Side-chain choices for an antibody against a Pseudomonas phasin

A lone phenylalanine sits on a helix of the target, a phasin family protein from Pseudomonas, in a site that mixes leucines and alanines with polar and charged residues. We compare variants of an antibody Fv directed at this site. Every structure and binding outcome here is computed rather than measured.

Target sequence: MTTDRLSLLQFEHLSLRPAAASQFALSLTALEQLSLPERYAVRAAQYLGDMAEAENRQQLAVAKEQSIGFSQGLLTAAVFENTLAKKLDEVFDDAFTRAQAQLPQ

Starting design: VH: QVQLVQSGAEVKKPGSSVKVSCKASGGSIEYYIMHWVRQAPGQGLEYLGYIFTLRDSINYNEKFKGRVTITADKSTSTAYMELSSLRSEDTAVYYCARGGPKRGKGPMGYWGQGTMVTVSS VL: DVVMTQSPLSLPVTLGQPASISCRSSQSLLFDDGNTYLYWFQQRPGQSPRRLIYKVSNLDSGVPDRFSGSGSGTDFTLKISRVEAEDVGVYYCMQALYLPYTFGQGTKLEIK

Computed backbone of the complex, before any changes:
Amino acid sequence: MTTDRLSLLQFEHLSLRPAAASQFALSLTALEQLSLPERYAVRAAQYLGDMAEAENRQQLAVAKEQSIGFSQGLLTAAVFENTLAKKLDEVFDDAFTRAQAQLPQ
Amino acid sequence: QVQLVQSGAEVKKPGSSVKVSCKASGGSIEYYIMHWVRQAPGQGLEYLGYIFTLRDSINYNEKFKGRVTITADKSTSTAYMELSSLRSEDTAVYYCARGGPKRGKGPMGYWGQGTMVTVSS
Amino acid sequence: DVVMTQSPLSLPVTLGQPASISCRSSQSLLFDDGNTYLYWFQQRPGQSPRRLIYKVSNLDSGVPDRFSGSGSGTDFTLKISRVEAEDVGVYYCMQALYLPYTFGQGTKLEIK
Repeated sequence: MTTDRLSLLQFEHLSLRPAAASQFALSLTALEQLSLPERYAVRAAQYLGDMAEAENRQQLAVAKEQSIGFSQGLLTAAVFENTLAKKLDEVFDDAFTRAQAQLPQ
Repeated sequence: QVQLVQSGAEVKKPGSSVKVSCKASGGSIEYYIMHWVRQAPGQGLEYLGYIFTLRDSINYNEKFKGRVTITADKSTSTAYMELSSLRSEDTAVYYCARGGPKRGKGPMGYWGQGTMVTVSS
Repeated sequence: DVVMTQSPLSLPVTLGQPASISCRSSQSLLFDDGNTYLYWFQQRPGQSPRRLIYKVSNLDSGVPDRFSGSGSGTDFTLKISRVEAEDVGVYYCMQALYLPYTFGQGTKLEIK
């Protein structure tokens, strides 16, 4: 069983505002439920952290587009089956929605 | 600025326990990983473990085999480290440390002043 | 546990001369995210440790530019280009990729 390495690497290495830290923690919990191999989980966590850290809609949109490219690339390379890629996209979509709700109109 | 202020020096008998506090100024400890490290007199640094309350994440160095307990109180912004079944070799300065201050810098950017714990009969 | 080995353990230096401290890890500290989780700390006499360098080569805030870090994988170096009196103390490398985090034995820097 791996220690909470995603927290150690991400929270200590991303300067998250307290509200963003709370949103990122929810996203990491959801990501962990997918049981991804660590090399992919770490990269996905980076995109989730970028979404939580986004200060404006453009930064958030960039992080979202990167996450889509990541999941589609793994699907295309046959690393993930369609169901796993869809579940990963749901984690990204939920994170995007929570981050968007915290940005000014 | 974050400051980590630890409780005062303690003298303990073998077999007893000690609980060291580490109070963080300037914000809640909930959102940060709090680490504990010790240093025996004239010796190097030794990692004890961490607590991260936001994700209910705690880990202890196996060397201490359940003698160490790390807790936190969010309402007072204070982390605690308790070491039980004290031995003379546990005589050391005990430090708390936190990551930061800026993006991407990693752990132990802020350190407490240290708490001397002396174990003697 | 990852073993961190420093050399030398004692480093007497003449003021104004360079100093170099080696640190080796028993495992690569390079992770799949492209980062290398190697850190350097300074402990002046009677003080708490202070982080000098994070992730191999990046100076922490307020650290003079006479300090530099380099290395990769398992071999790392801390350099001081011109040692000053205030540099006296013990220097530690630390890895922060695997729990428990582990430190080198320390290098005591002294002025001759």

Antibody residues carry HC for the heavy chain or LC for the light chain and are numbered sequentially along each chain, not by an antibody scheme. Residues without a prefix belong to the target. Each step makes a substitution in the running best, initially the starting design.

Step 1 is HC Y50→F in CDR-H2, where tyrosine rests against L8. The predicted affinity conferred by this substitution about equals that of the running best, which stays in place. Phenylalanine keeps the L8 contact, so the ring appears sufficient in this background.

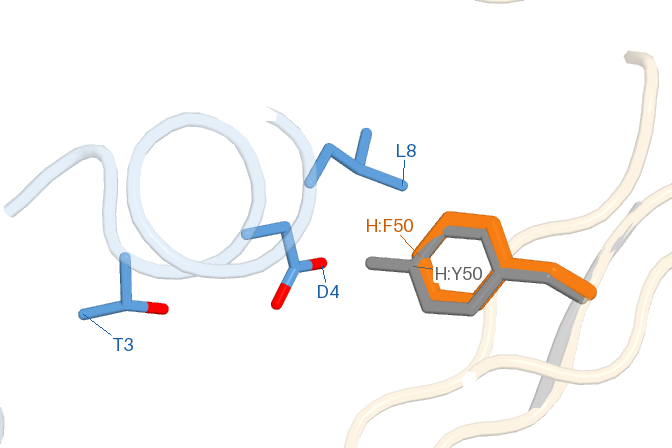
HC Y50→F near target T3, D4 and L8, with the old side chain gray, the new one orange and target residues blue. Each close-up shows one of several predicted models, with close polar atoms joined by dashes; the text counts only contacts that most of the models share.

Step 2 is HC G106→D in CDR-H3, where glycine only grazes E12 and H13. The modelled complex binds less tightly than the running best. Aspartate makes a backbone hydrogen bond with E12 and also bonds to H13, and LC L97 reaches L9, but HC R103 loses its salt bridge with D50. That loss, or the added negative charge near E12, may outweigh the gains.

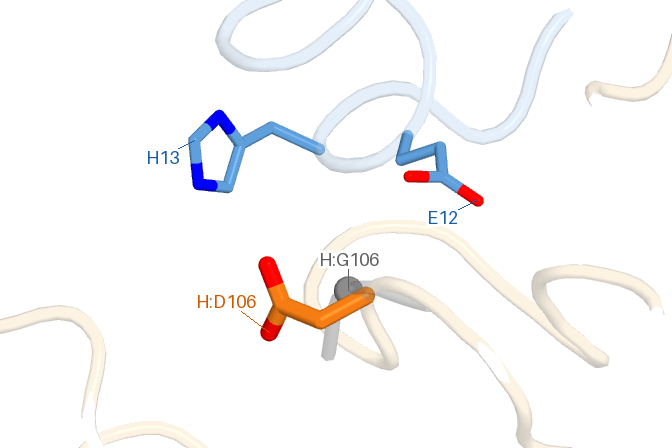
HC G106→D beside target E12 and H13.

Step 3 is HC S57→F in CDR-H2, where serine lies against D4. Predicted affinity turns out essentially unchanged, and serine stays. The ring leans on T3 instead, apparently an even trade.

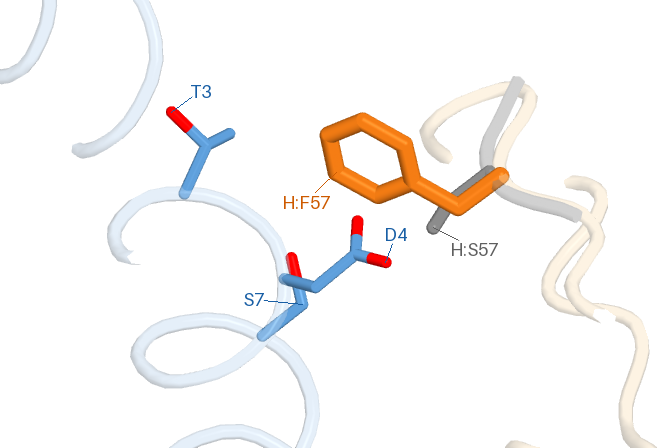
HC S57→F with target T3, D4 and S7.

Step 4 is HC R55→E. This CDR-H2 arginine forms salt bridges with D4 and E32, hydrogen-bonds to S7 and T29, and lies against F11, A25 and L28. The computed affinity conferred by glutamate falls far below that of the running best. The variant cannot be placed reliably on the target, though repulsion from D4 and E32 is a plausible cause.

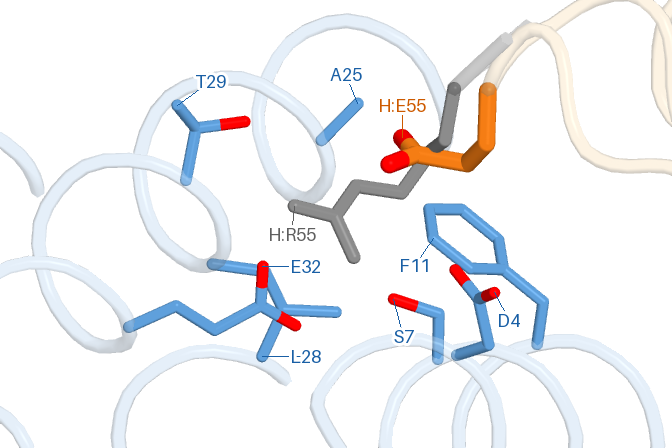
HC R55→E among target D4, S7, T29 and E32.

Step 5, HC R55→I, puts a branched hydrocarbon in place of the same arginine between D4 and E32. This complex is predicted to bind less tightly than the running best. Isoleucine merely brushes S7 and A25, and presumably lacks the reach and polarity to replace arginine.

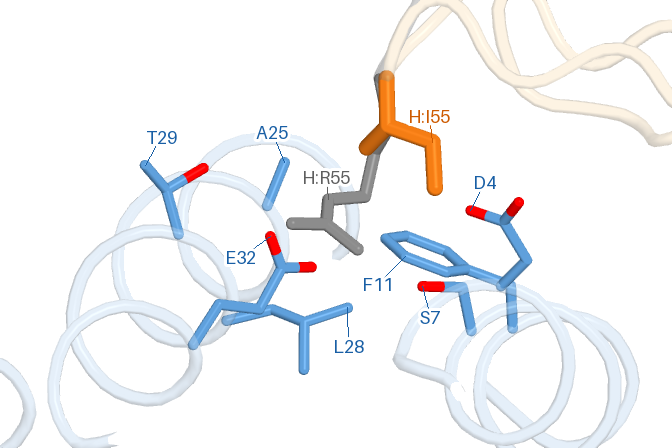
HC R55→I with target S7, F11, A25 and L28.

Step 6, HC R55→T, offers a small hydroxyl-bearing side chain where arginine bonds to S7 and T29. Predicted affinity turns out far lower. No dependable arrangement emerges, which suggests that a hydroxyl cannot stand in for the long, charged side chain.

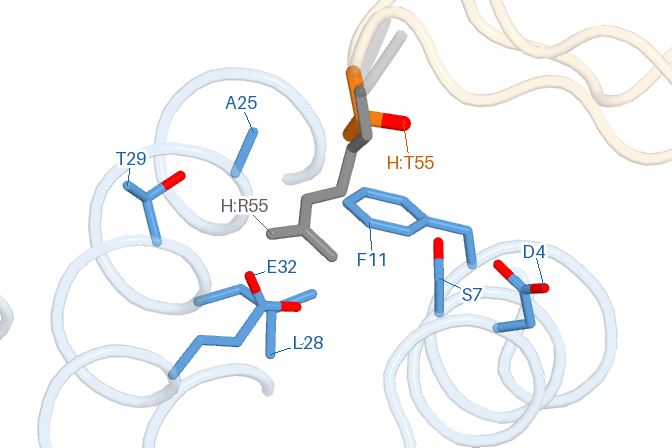
HC R55→T with target S7, A25 and T29.

Step 7, HC R55→N, offers a neutral amide to the same polar and acidic partners. The expected affinity conferred by asparagine trails that of the running best by a wide margin, again without a trustworthy placement. All four replacements are shorter than arginine and lack its positive charge, so either feature may matter. The starting design remains the running best.

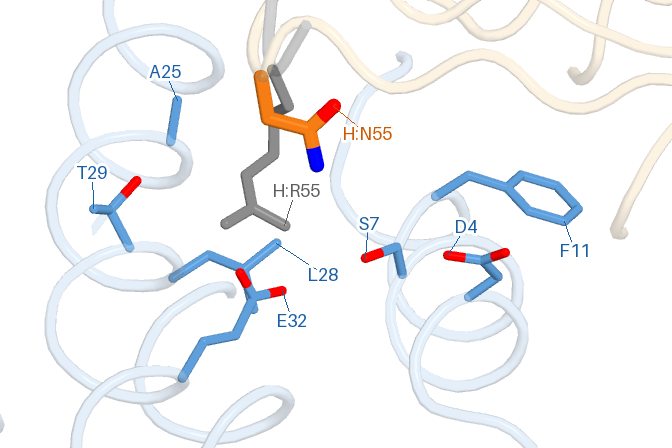
HC R55→N among target D4, S7, T29 and E32.

Step 8 is HC I33→Y in CDR-H1, where isoleucine touches L8 and E12. The modelled complex binds more tightly and becomes the running best. Tyrosine lies along S7, L8, F11 and E12 and hydrogen-bonds to S7 and the L8 backbone. Nearby, HC Y50 and HC S57 gain hydrogen bonds to D4, and HC R55 settles against S7. A ring with a polar tip seems well suited to this partly oily, partly polar helix face.

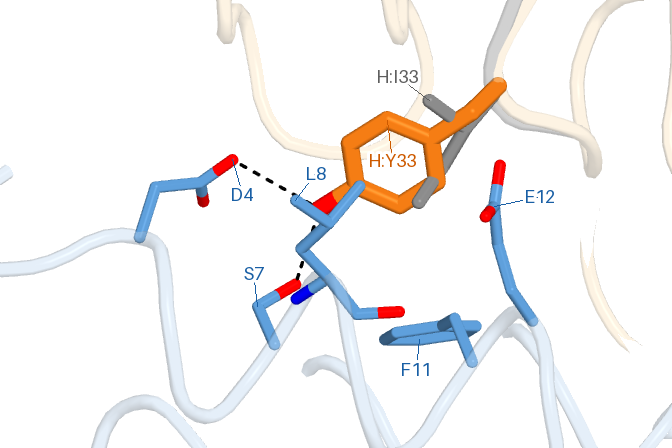
HC I33→Y with target S7, L8, F11 and E12.

Step 9 is LC F31→Y in CDR-L1, where phenylalanine contacts R5, L9, E38 and V42. Computed affinity turns out about the same, so phenylalanine is kept. Tyrosine adds a hydrogen bond to E38 but gives up R5, changes that may cancel.

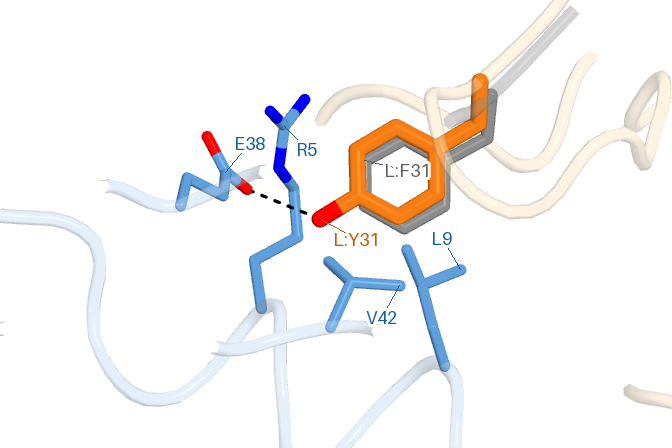
LC F31→Y among target R5, L9, E38 and V42.

Step 10 is HC G106→S, at a glycine whose backbone now hydrogen-bonds to that of E12. The predicted affinity conferred by serine trails that of the running best. Serine touches E12, but the backbone bond is gone. Since aspartate makes that bond and also fares worse, the loop may need glycine's small size or flexibility.

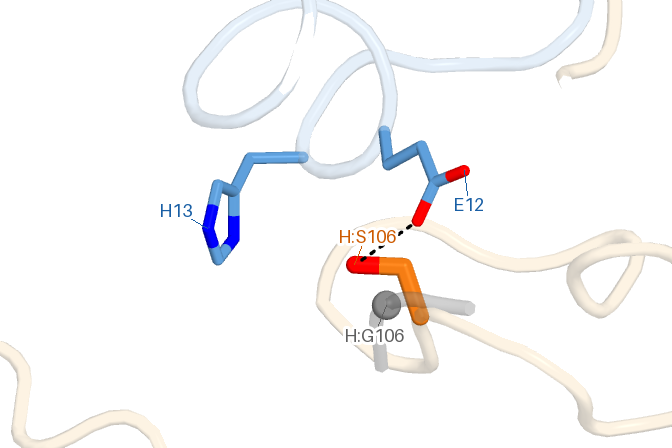
HC G106→S beside target E12 and H13.

Step 11 is HC Y31→P in CDR-H1, where tyrosine rests on P18 and A21. The complex is expected to bind about as tightly as the running best, and tyrosine stays. Proline retains only A21, suggesting that the P18 contact contributes little.

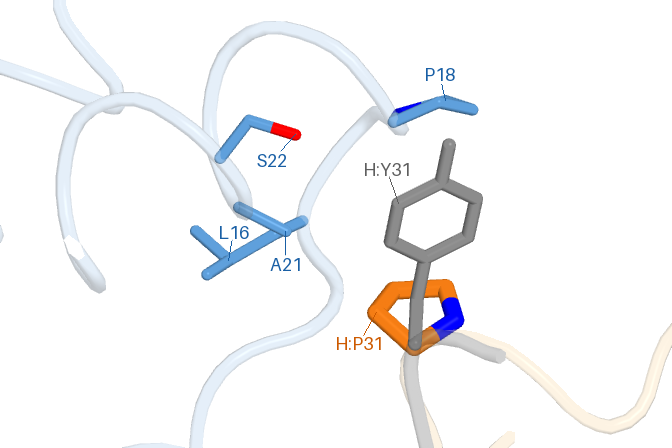
HC Y31→P near target P18, A21 and S22.

Step 12 is HC Y33→N, replacing the tyrosine that spans S7, L8, F11 and E12. Predicted affinity turns out far lower, and no reliable bound structure is obtained. With tyrosine also ranking above isoleucine, the position seems to favor a broad surface together with a far-reaching polar group.

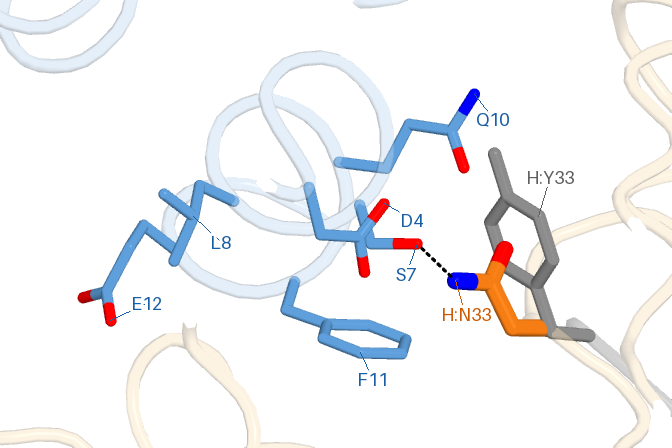
HC Y33→N with target S7, L8, F11 and E12.

Step 13 is HC F52→Y in CDR-H2, where the ring meets F11. The computed affinity conferred by tyrosine falls far short of that of the running best. The F11 contact survives, but hydrogen bonds from HC Y50 to D4 and from HC R55 to S7 disappear. The added hydroxyl may disturb its neighbors, although the contacts do not fully explain so large a drop.

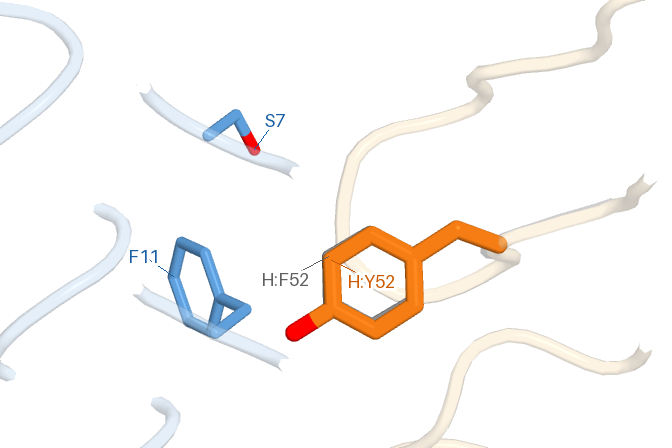
HC F52→Y beside target S7 and F11.

Step 14 is LC D33→S in CDR-L1, where aspartate sits against V42. The modelled complex binds less tightly than the running best. Serine only skims V42 and Q46. HC R55 gains a salt bridge with D4, but HC Y33 loses its packing against S7 and HC Y50 its bond to D4, so the cost may involve a shift across the interface.

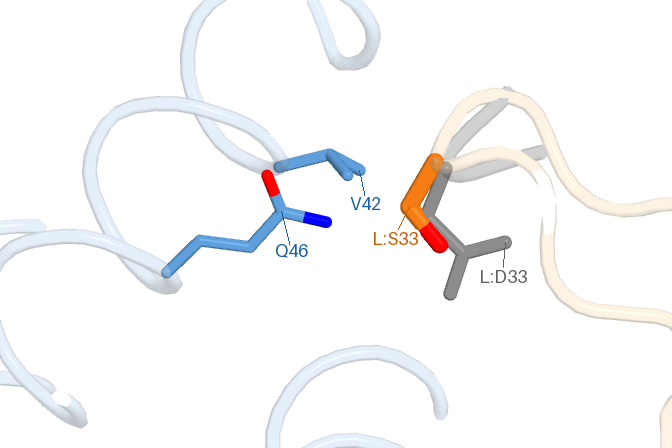
LC D33→S near target V42 and Q46.

Step 15 is HC G104→F in CDR-H3, where glycine hydrogen-bonds to H13, backbone to backbone. Predicted affinity turns out lower. The bond persists and the ring adds contact with H13, so the contacts leave the result unexplained. Strain in the loop is one possibility.

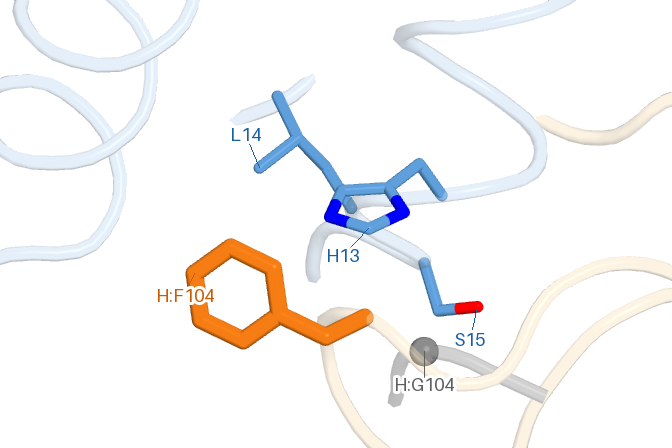
HC G104→F with target H13, L14 and S15.

Step 16 is HC G99→R, at a CDR-H3 glycine with no lasting target contact. The predicted affinity conferred by arginine exceeds that of the running best, and it is carried forward alongside HC Y33. Arginine lies against E12 and hydrogen-bonds to the backbones of F11 and L14, while LC D32 loses touch with R39. The gain plausibly comes from reaching carbonyl oxygens exposed where the target helix gives way to a loop.

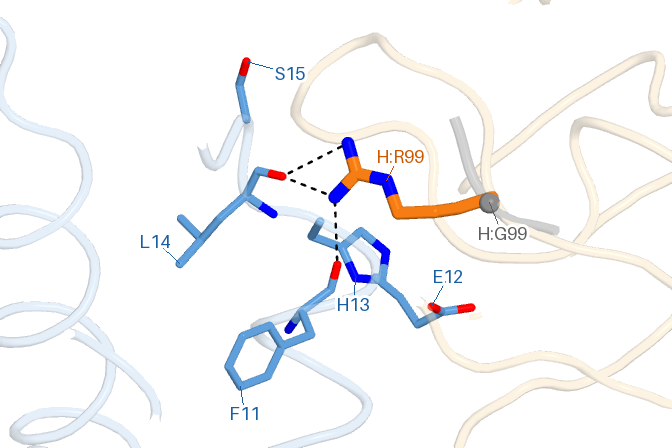
HC G99→R with target F11, E12 and L14.

Step 17 is HC R99→L, replacing the arginine that bonds to the F11 and L14 backbones. The complex is predicted to bind less tightly than the running best, so arginine stays. Leucine still touches E12 but cannot make those bonds. HC R103 also leaves L14, and LC D32 loses a backbone hydrogen bond to R43. Bulk alone appears insufficient.

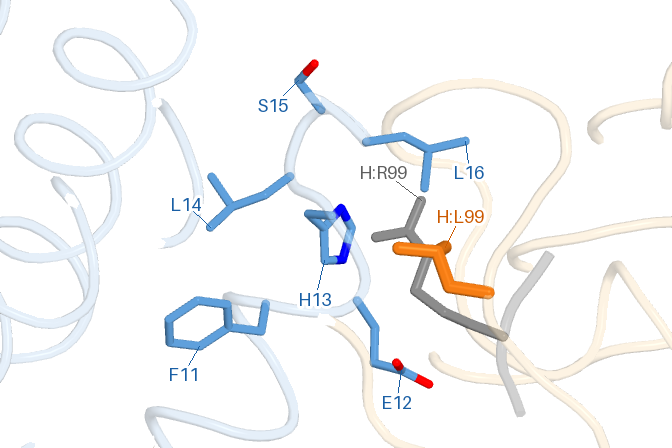
HC R99→L with target F11, E12 and L14.

Step 18 is LC D32→Y in CDR-L1, where the aspartate's backbone bonds to R43. Computed affinity turns out higher, and the substitution is kept. Tyrosine gives up that bond and lies against E38 and R39. It probably helps by covering their side chains, and perhaps by removing a negative charge near E38.

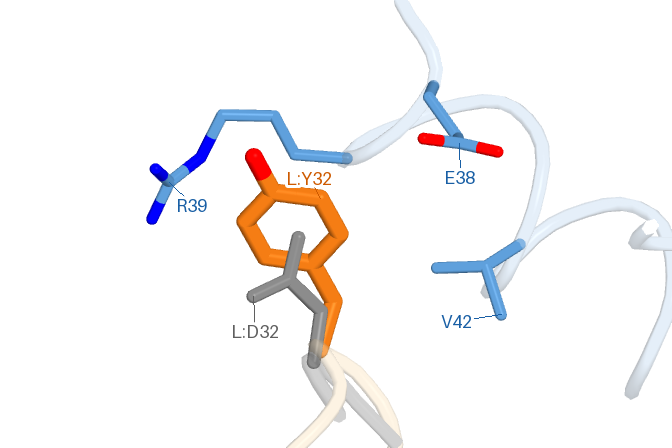
LC D32→Y near target E38, R39 and V42.

The best design overall is HC I33→Y/HC G99→R/LC D32→Y. It is predicted to bind far more tightly than the start, with a confidently modelled interface.

Final design: VH: QVQLVQSGAEVKKPGSSVKVSCKASGGSIEYYYMHWVRQAPGQGLEYLGYIFTLRDSINYNEKFKGRVTITADKSTSTAYMELSSLRSEDTAVYYCARRGPKRGKGPMGYWGQGTMVTVSS VL: DVVMTQSPLSLPVTLGQPASISCRSSQSLLFYDGNTYLYWFQQRPGQSPRRLIYKVSNLDSGVPDRFSGSGSGTDFTLKISRVEAEDVGVYYCMQALYLPYTFGQGTKLEIK

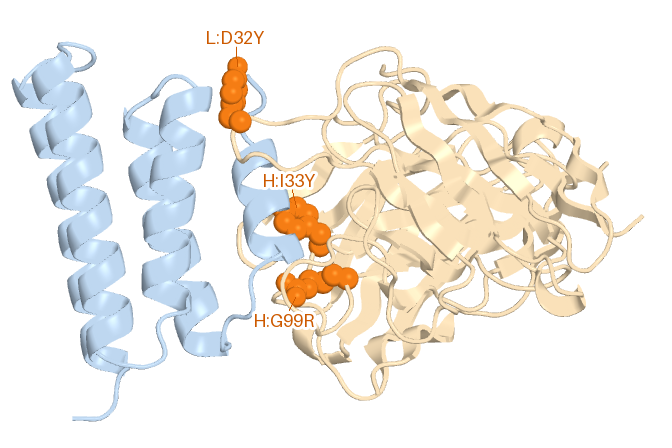
The whole final complex, with the target pale blue, the binder pale orange and the side chains that differ from the start as orange spheres.

For this target, the predictions favor a heavy chain fitted closely around F11. They call for tyrosine at HC 33 along the helix, phenylalanine at HC 52 against F11, arginine at HC 55 reaching S7, T29 and E32, and arginine at HC 99 bonding to backbone at the helix end. On the light chain, they favor tyrosine at LC 32 against E38 and R39, and aspartate over serine at LC 33.

HC 31, HC 50, HC 57 and LC 31 each tolerate the one alternative tried, although HC 50 and HC 57 are varied only before they bond to D4. The predictions argue against shorter, neutral or acidic residues at HC 55, asparagine at HC 33, a hydroxyl on the HC 52 ring and leucine at HC 99. They also favor keeping glycine at HC 104 and HC 106, even when a larger side chain adds contact.